The target is a protein of the gamma-glutamylcyclotransferase family from the bacterial group Chitinophagaceae, and the sequence shown may be one domain of it. Enzymes of this family typically release 5-oxoproline from gamma-glutamyl compounds.

Target sequence: MSTQSEYLFVYGSLLSGFKSPAYEYIARYFNLVGTATVVGTIYDMGTFPVGTPHDTGRLIKGELYKIRNLKELSFAFAQLDDYEGMFVDEEEEYDNNYARALTEATLETGEKVTTWVYWYYKEAKDLPILDIDNMLDYPGIEGIPL

The binder is a minibinder of 86 residues, and the walk begins from this design.

Starting binder sequence: MSEERRERAIRFEARKLSRFFEAKVRRWARPRASREQKRKIADLEREFRRARREITDPEEKFRAFFRINMEMHDIGREVFLEEMAQ

The two are predicted to dock like this:
């Protein structure tokens, strides 16, 4: 039973096509392996899409990355854990609580890789399911231009 | 409508960066920093507080917060790598 991986699958604002400043953290530590899919479901929070590992027969399209230097693995993921786990205070309507878990990514070649993925870990079953496989297709999703 | 969404997203990310900056200082940069590194940390903290107080445009504020976060990140990484070399 694996509890570790040197891979990271991204599907949101960290995607290379998103061109956000947040991608700079990925680029410092990881090399792109290729496009891939994971089992998961995208829900509509009203202002943001969220991804969950819930199996509704859907796939999420994203990018698979591999750590460049194993000595930095723990530091890289510790930074991402802090970033993805940051909360908006309780007076705000946003609830941005992501935590990582291992899953299987399938590369376009069909190769399967055990990888870390950041999932929304609060209950999402009552939210509308978005029938999209790419978070960049969410209406009005925009990176921060820099 | 989409402009309002974009502005909300920018403000959300700026608040996230503010908390991320505090976590970097507390967890990664200051605990094992040298005296010189601690001076650099203090300078960045002052710069961050100034930016938070004085920049009103959300997009400009986000860009300043991100730049300052990256500078603090570099200090934290330097501290981490120095520990790994021991």

The site on the target combines two helical stretches, one around Pro21 to Tyr29 and one from Lys71 to Glu84, with nearby loops that include Met86 to Val88, Tyr94, Asn96 and the segment from Tyr138 to Leu146. It is a mixed surface: tyrosines, Phe75, Ile144 and Leu146 offer greasy or aromatic contact, while Arg28, Glu72, Asp82 and Glu84 carry charge.

The starting binder meets this site with its first and third helices. On the first, Phe12, Phe20 and Trp28 lie against the target, Glu13 and Lys16 hydrogen-bond to the target's Tyr83, and Arg27 forms a salt bridge with its Asp82. On the third, Phe62, Phe66, Met70 and His73 supply packing, while Asp74 and Arg77 pair with the target's Arg28 and Glu72. Structures and binding effects alike are computed, the effects by scoring interfaces that a model generated; nothing here is measured.

The first variant carries lysine in place of Leu17, on the binder's first helix. Leu17 makes only slight contact with the target's Tyr83. Recognition of the target is predicted to be far poorer than in the starting design, which stays the best design so far. The model settles on no reliable placement for Lys17, so there are no new contacts to read. A likely reason is that a charged side chain is costly where a greasy one sits at the edge of the interface.

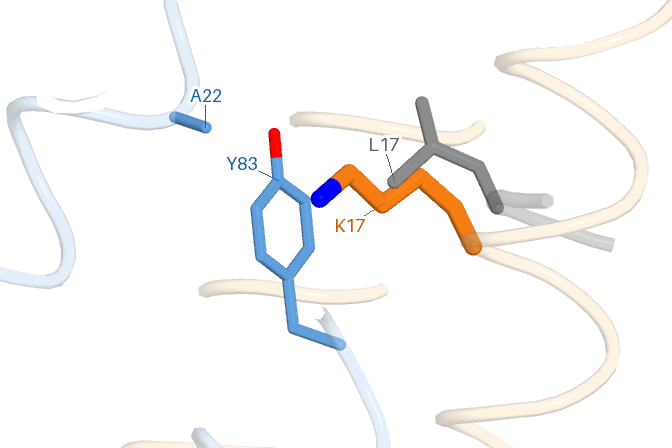
Leu17 to lysine, with the old side chain gray, the new one orange, and the target's Ala22 and Tyr83 blue. Throughout, dashed lines are the polar contacts of just the one model drawn; some don't hold up in repeat predictions, and the text doesn't count them.

Next comes tyrosine in place of Ile10, also on the first helix, where the isoleucine rests against the target's Ile144. Once this mutation is adopted, the binder is expected to bind the target about as before, and it is not carried forward. Tyr10 still lies against Ile144, which suggests that either greasy surface, branched or aromatic, can serve this neighbor.

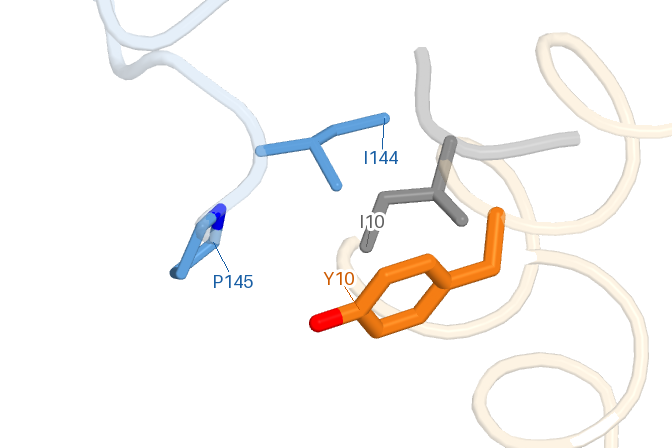
Ile10 to tyrosine, beside the target's Ile144 and Pro145.

A double variant follows, with phenylalanine in place of Leu17 and histidine in place of Asp74. Leu17 has its slight contact with the target's Tyr83; Asp74, on the binder's third helix, forms a salt bridge with the target's Arg28. The interface after both mutations is modelled as far less stable, and the best design so far is unchanged. Neither new side chain has a dependable position. Histidine cannot supply the negative charge that Arg28 pairs with, which plausibly hurts, but the two mutations are not separated here.

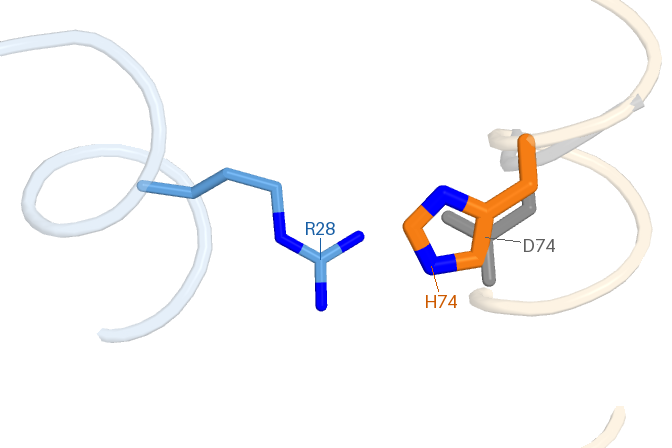
Asp74 to histidine, facing the target's Arg28.

Serine in place of Lys24 is a single mutation on the first helix, where the lysine only grazes the target's Gln79. If it is engineered into this binder, the target is predicted to find it a nearly unchanged partner, so the design without it is kept. Ser24 grazes Gln79 in the same way. With so little contact at stake, trading a long charged chain for a short polar one probably costs little.

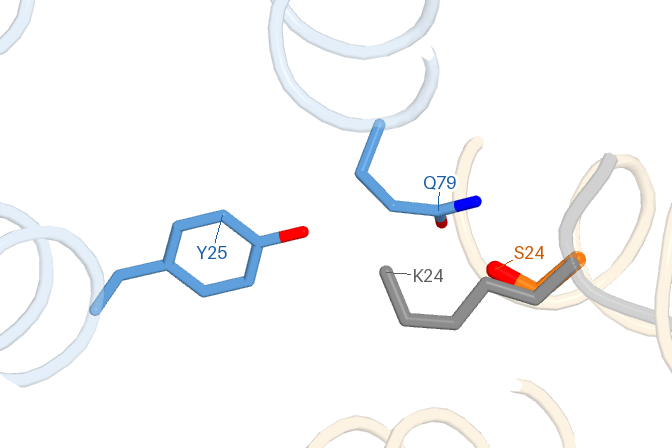
Lys24 to serine, near the target's Tyr25 and Gln79.

The next variant returns to Asp74, now with phenylalanine there, and adds glutamate in place of Leu81. Asp74 holds its salt bridge with the target's Arg28, while Leu81, further along the third helix, lightly touches the target's Glu72. Recognition of the target is predicted to be far poorer than in the best design so far, which remains in place. Neither residue takes a trustworthy pose. The phenylalanine removes the partner of Arg28, and the glutamate brings negative charge towards Glu72; either could be at fault, or both.

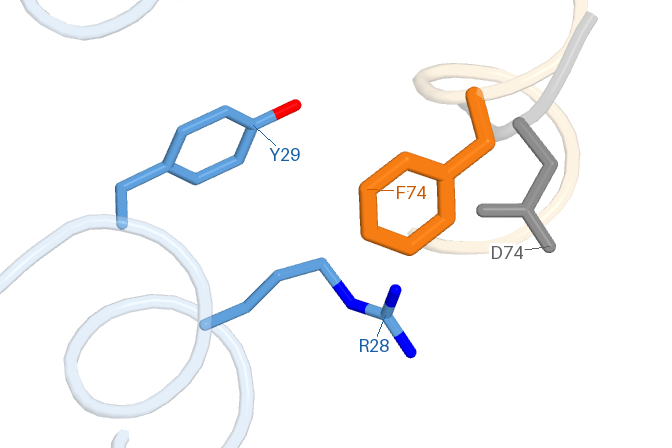
Asp74 to phenylalanine, near the target's Arg28 and Tyr29.

Alanine in place of Gly76 is a small change on the third helix, adding one methyl group where the glycine just brushes the target's Phe75. Once it is adopted, the binder is predicted to bind the target more tightly, and the Ala76 variant becomes the best design so far. Ala76 itself still only brushes Phe75. Elsewhere, Lys24 gains a hydrogen bond to the target's Gln79 and Leu81 settles against Glu72, while Trp28 loses its hydrogen bond to Asp82. Alanine generally suits a helix better than glycine does, so a steadier helix is a plausible reason.

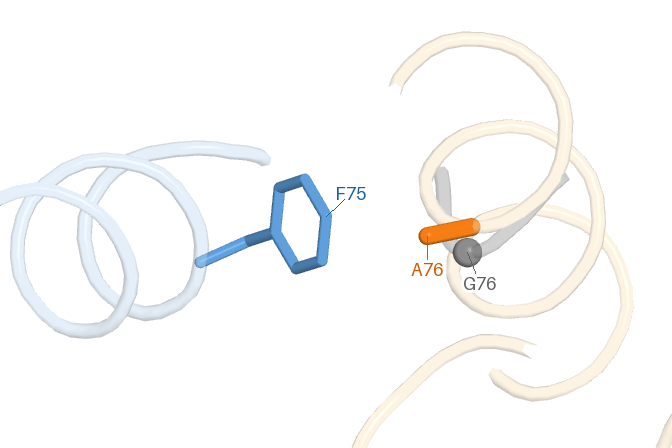
Gly76 to alanine, beside the target's Phe75.

Position 76 changes again, with lysine in place of Ala76, together with phenylalanine in place of Met70. Met70 lies against the target's Tyr25 and Arg28; Ala76 brushes Phe75. The interface after these mutations is modelled as far less stable, and the Ala76 design stays. Phe70 now touches Glu24 and Arg28 but not Tyr25, and Lys76 lies along Phe75. Meanwhile, the binder's Trp28 loses its packing on Phe75 and Ala78, and Phe20 loses Gln79. The bulkier residues may disturb their neighbors, though which one matters more is unresolved.

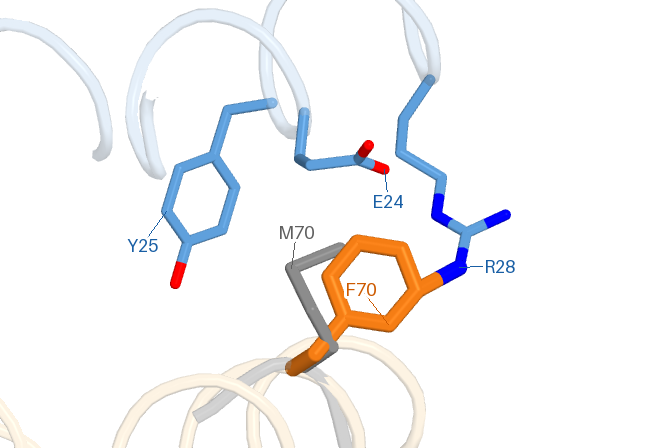
Met70 to phenylalanine, near the target's Glu24, Tyr25 and Arg28.

Another pair puts arginine in place of Lys24 and valine in place of Phe80. Lys24 hydrogen-bonds to the target's Gln79, and Phe80, on the third helix, packs against the target's Phe75. If both are engineered into this binder, the target is expected to find it a looser partner, and neither is kept. Arg24 retains the bond to Gln79, and Val80 still reaches Phe75. However, Phe20 and Met70 both lose contact with Tyr25, and His73 loses Phe75. Valine is smaller and lacks an aromatic ring, which may weaken the packing, but the pair leaves this open.

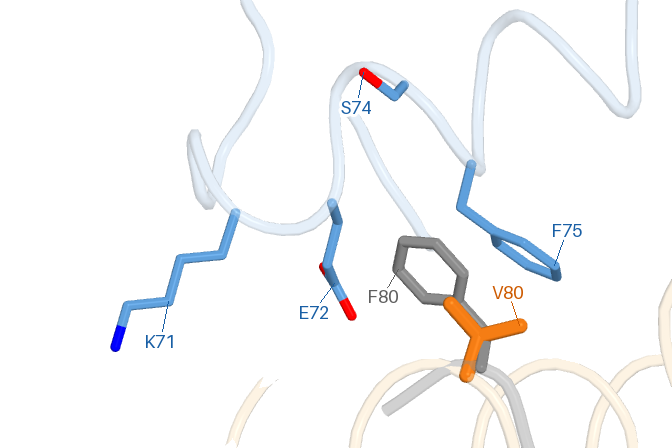
Phe80 to valine, near the target's Lys71, Glu72, Ser74 and Phe75.

Methionine in place of Phe20 tests an aromatic residue on the first helix that packs among the target's Tyr25, Gln79, Asp82 and Tyr83. In this variant, recognition of the target is predicted to be poorer than in the best design so far, which is retained. Met20 keeps its contact with the two tyrosines but loses Gln79 and Asp82. A slim, flexible chain probably covers this patch less fully than a phenylalanine ring.

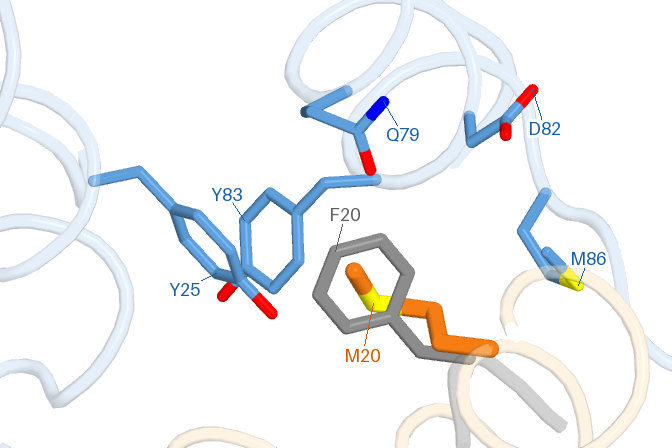
Phe20 to methionine, among the target's Tyr25, Gln79, Asp82, Tyr83 and Met86.

Leucine in place of Glu13 alters a first-helix residue that both hydrogen-bonds to the target's Tyr83 and lies against its Ile144. Once this mutation is adopted, the binder is predicted to bind the target far more loosely, so Glu13 stays. Leu13 has only faint contact with Tyr83 and none with Ile144, and Phe62 also comes away from Ile144. Leucine has a similar size but cannot form the hydrogen bond, which is the likeliest loss.

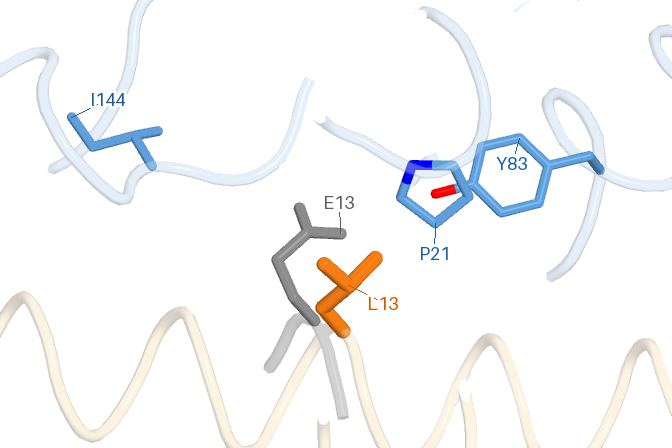
Glu13 to leucine, near the target's Pro21, Tyr83 and Ile144.

Now glycine takes the place of Lys24 and valine the place of Asp74. Lys24 hydrogen-bonds to the target's Gln79, and Asp74 pairs with its Arg28. The interface after these mutations is modelled as far less stable, and the best design so far stands. No believable pose emerges for either residue. Valine has no charge to offer Arg28, and glycine has no side chain with which to reach Gln79, so the shares of blame cannot be assigned.

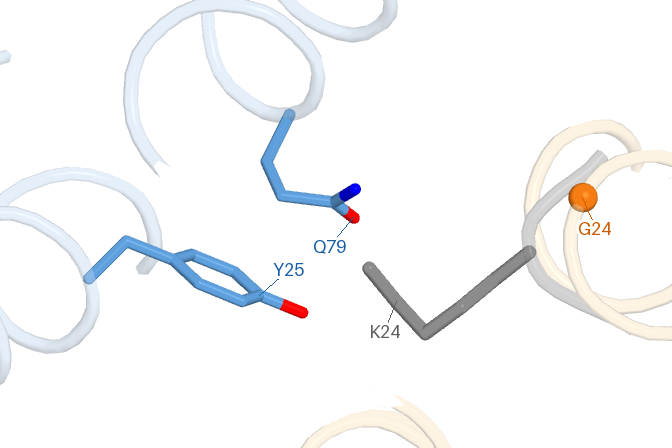
Lys24 to glycine, with the variant laid onto the earlier design's pose, near the target's Tyr25 and Gln79.

Methionine in place of Phe20 returns, this time joined by serine in place of His73. Phe20 has the contacts described earlier; His73, on the third helix, packs among the target's Tyr25, Tyr29, Phe75 and Gln79 and hydrogen-bonds to Tyr29. If both are engineered in, the target is predicted to find the binder a looser partner, and both are dropped. Met20 touches Tyr25, Gln79 and Tyr83 but not Asp82, while Ser73 just grazes Tyr29 and Phe75. Lys16 gains a salt bridge with Glu84, evidently without making up the deficit. Serine is too small to replace the histidine ring, a plausible added cost that is not isolated.

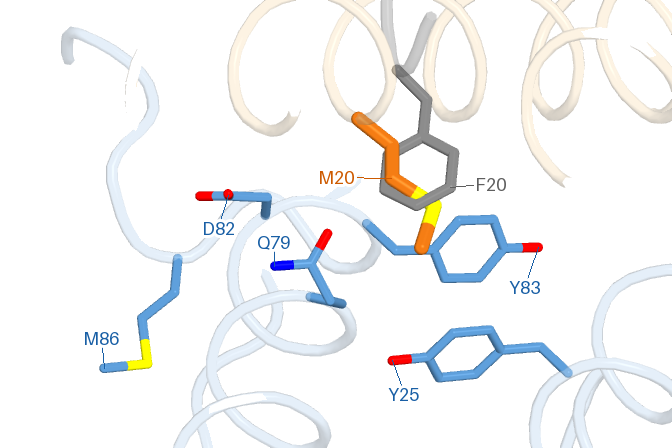
Phe20 to methionine, here in the variant with serine at 73, near the target's Tyr25, Gln79, Asp82, Tyr83 and Met86.

The next variant has tyrosine in place of Phe20 and glutamate in place of Arg5. Arg5, near the start of the first helix, hydrogen-bonds to the backbone of the target's Pro139; Phe20 keeps its aromatic contacts. Recognition of the target is predicted to be far poorer than in the best design so far, which is kept. Neither new side chain is placed with confidence. The glutamate reverses a charge and the tyrosine adds a polar hydroxyl to a packed ring; the contacts do not show which does the harm.

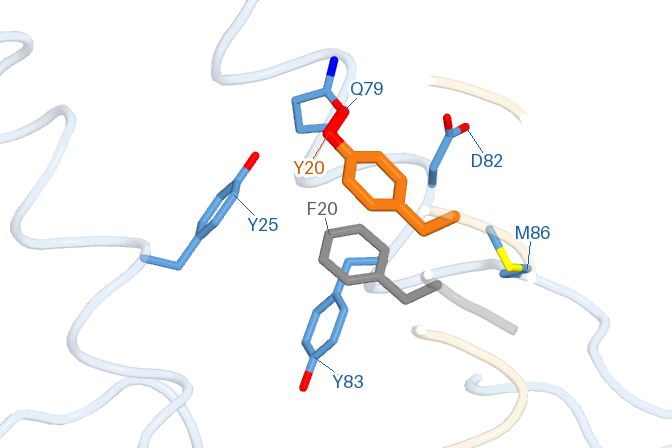
Phe20 to tyrosine, near the target's Tyr25, Gln79, Asp82, Tyr83 and Met86.

Lysine in place of Arg77 keeps the positive charge on the third helix, where the arginine packs on the target's Tyr29 and Phe75 and forms a salt bridge with Glu72. Once it is adopted, the binder is expected to bind the target about as before, and Arg77 is retained. Lys77 makes the same contacts, so a long, positively charged chain appears to be what matters.

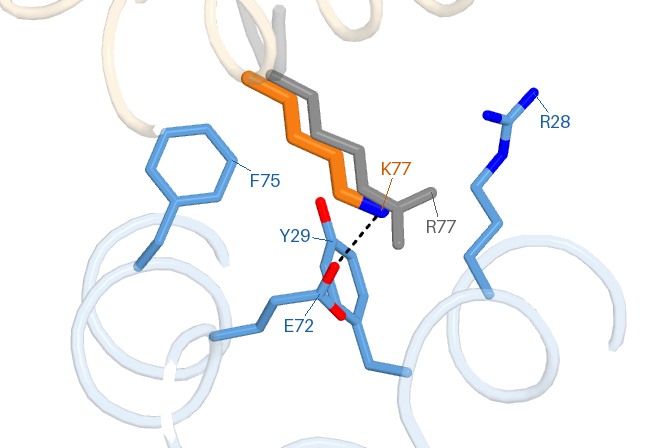
Arg77 to lysine, near the target's Arg28, Tyr29, Glu72 and Phe75.

Isoleucine in place of Lys16 is paired with asparagine in place of Leu81. Lys16, on the first helix, packs on the target's Tyr83 and Asn96 and hydrogen-bonds to the backbone of Tyr83; Leu81 packs on Glu72. The interface after these mutations is modelled as about as stable as before, and neither is carried forward. Ile16 keeps the packing but not the hydrogen bond, and Asn81 only skims Glu72. Trp28 regains its hydrogen bond to Asp82, which may offset the losses.

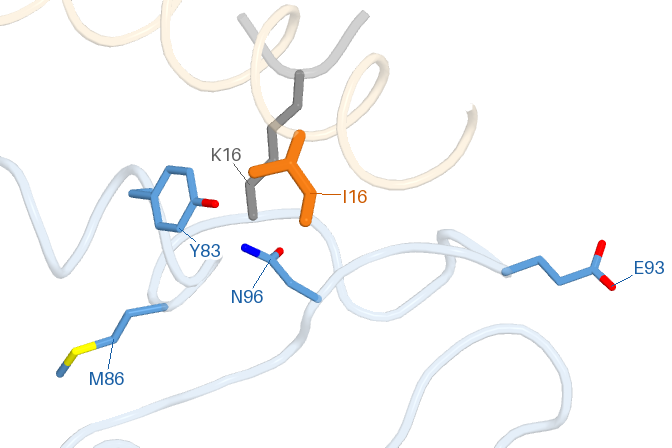
Lys16 to isoleucine, near the target's Tyr83, Met86, Glu93 and Asn96.

Isoleucine in place of Arg63 changes a third-helix residue that hydrogen-bonds to the backbone of the target's Pro145 and lies against Leu146. If it is engineered into this binder, the target is predicted to find it a far looser partner, and Arg63 stays. Ile63 keeps no lasting contact with the target. Although it is greasy, it is shorter and cannot form the arginine's hydrogen bond, which probably explains much of the loss.

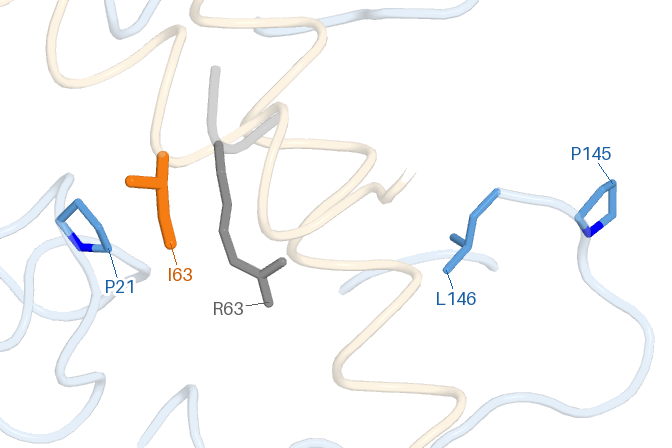
Arg63 to isoleucine, near the target's Pro21, Pro145 and Leu146.

Arginine in place of Lys16 comes with histidine in place of Phe66. Lys16 has the Tyr83 and Asn96 contacts just described, and Phe66, on the third helix, packs on the target's Pro21, Glu24 and Leu146. In this variant, recognition of the target is predicted to improve over the best design so far, and both mutations are carried forward alongside Ala76. Arg16 keeps the lysine's contacts and adds a salt bridge with Glu84; His66 keeps the same packing partners. Trp28 also regains its hydrogen bond to Asp82. The added charge pairing is a plausible contributor, but the two mutations are not tested apart.

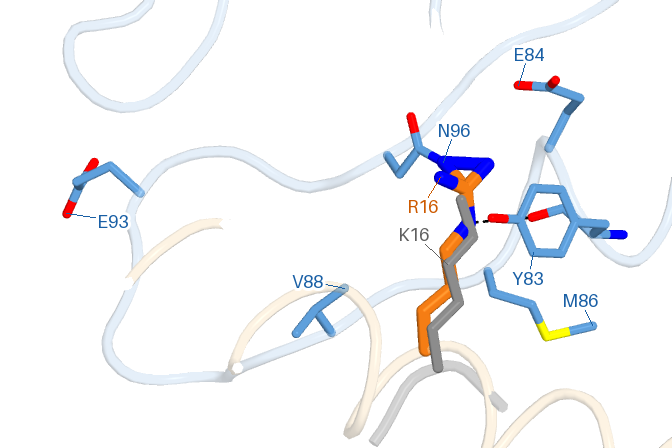
Lys16 to arginine, near the target's Tyr83, Glu84, Met86, Val88, Glu93 and Asn96.

Lysine in place of Arg77 is tried again, now in the new background, where the arginine has the same partners: Tyr29, Phe75 and Glu72. Once it is adopted, the binder is expected to bind the target about as before, and the arginine remains. Lys77 again reproduces those contacts, while small gains and losses appear elsewhere. The conserved positive charge is again the simplest explanation.

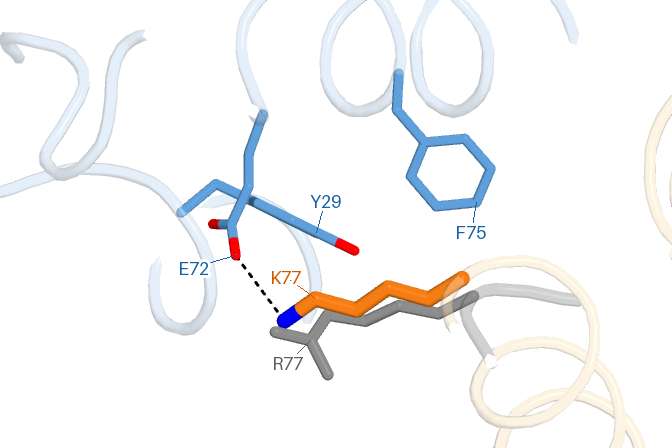
Arg77 to lysine in the later background, near the target's Tyr29, Glu72 and Phe75.

The overall best is therefore the design with Ala76, Arg16 and His66, predicted to bind far better than the starting design.

Final binder sequence: MSEERRERAIRFEARRLSRFFEAKVRRWARPRASREQKRKIADLEREFRRARREITDPEEKFRAFHRINMEMHDIAREVFLEEMAQ

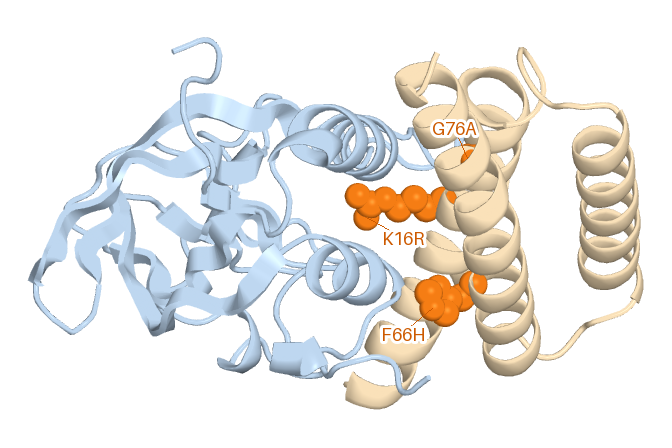
The whole final complex, with the target pale blue, the binder pale orange, and the side chains that differ from the start as orange spheres.

What this target wants, as far as the predictions show, is a binder that combines aromatic packing with well-placed charge. On the first helix, they favor phenylalanine at 20 over methionine; tyrosine there is unproven, since it was tried only beside a charge reversal at 5. Glutamate at 13 should stay, to hydrogen-bond with Tyr83. Position 17 should stay greasy, because lysine there is predicted to be very costly, while position 10 accepts isoleucine or tyrosine. At 16, arginine can meet both Tyr83 and Glu84, though its benefit is not separated from that of His66.

On the third helix, arginine at 63 reaches the loop at Pro145 and Leu146, and isoleucine does not replace it. Position 77 needs a long, positive side chain for Glu72, and either arginine or lysine serves. Aspartate at 74 is best left facing Arg28: every replacement tried fares far worse, although always with a second mutation. Alanine at 76 is favored over glycine, while lysine there is doubtful, having been tried only with a change at 70. His73 and Phe80 are also safest kept, with the same caution about paired mutations. Above all, the predictions advise against removing a charge or hydrogen bond that already has a partner on the target, and against assuming that a greasy side chain of similar size will make up for it.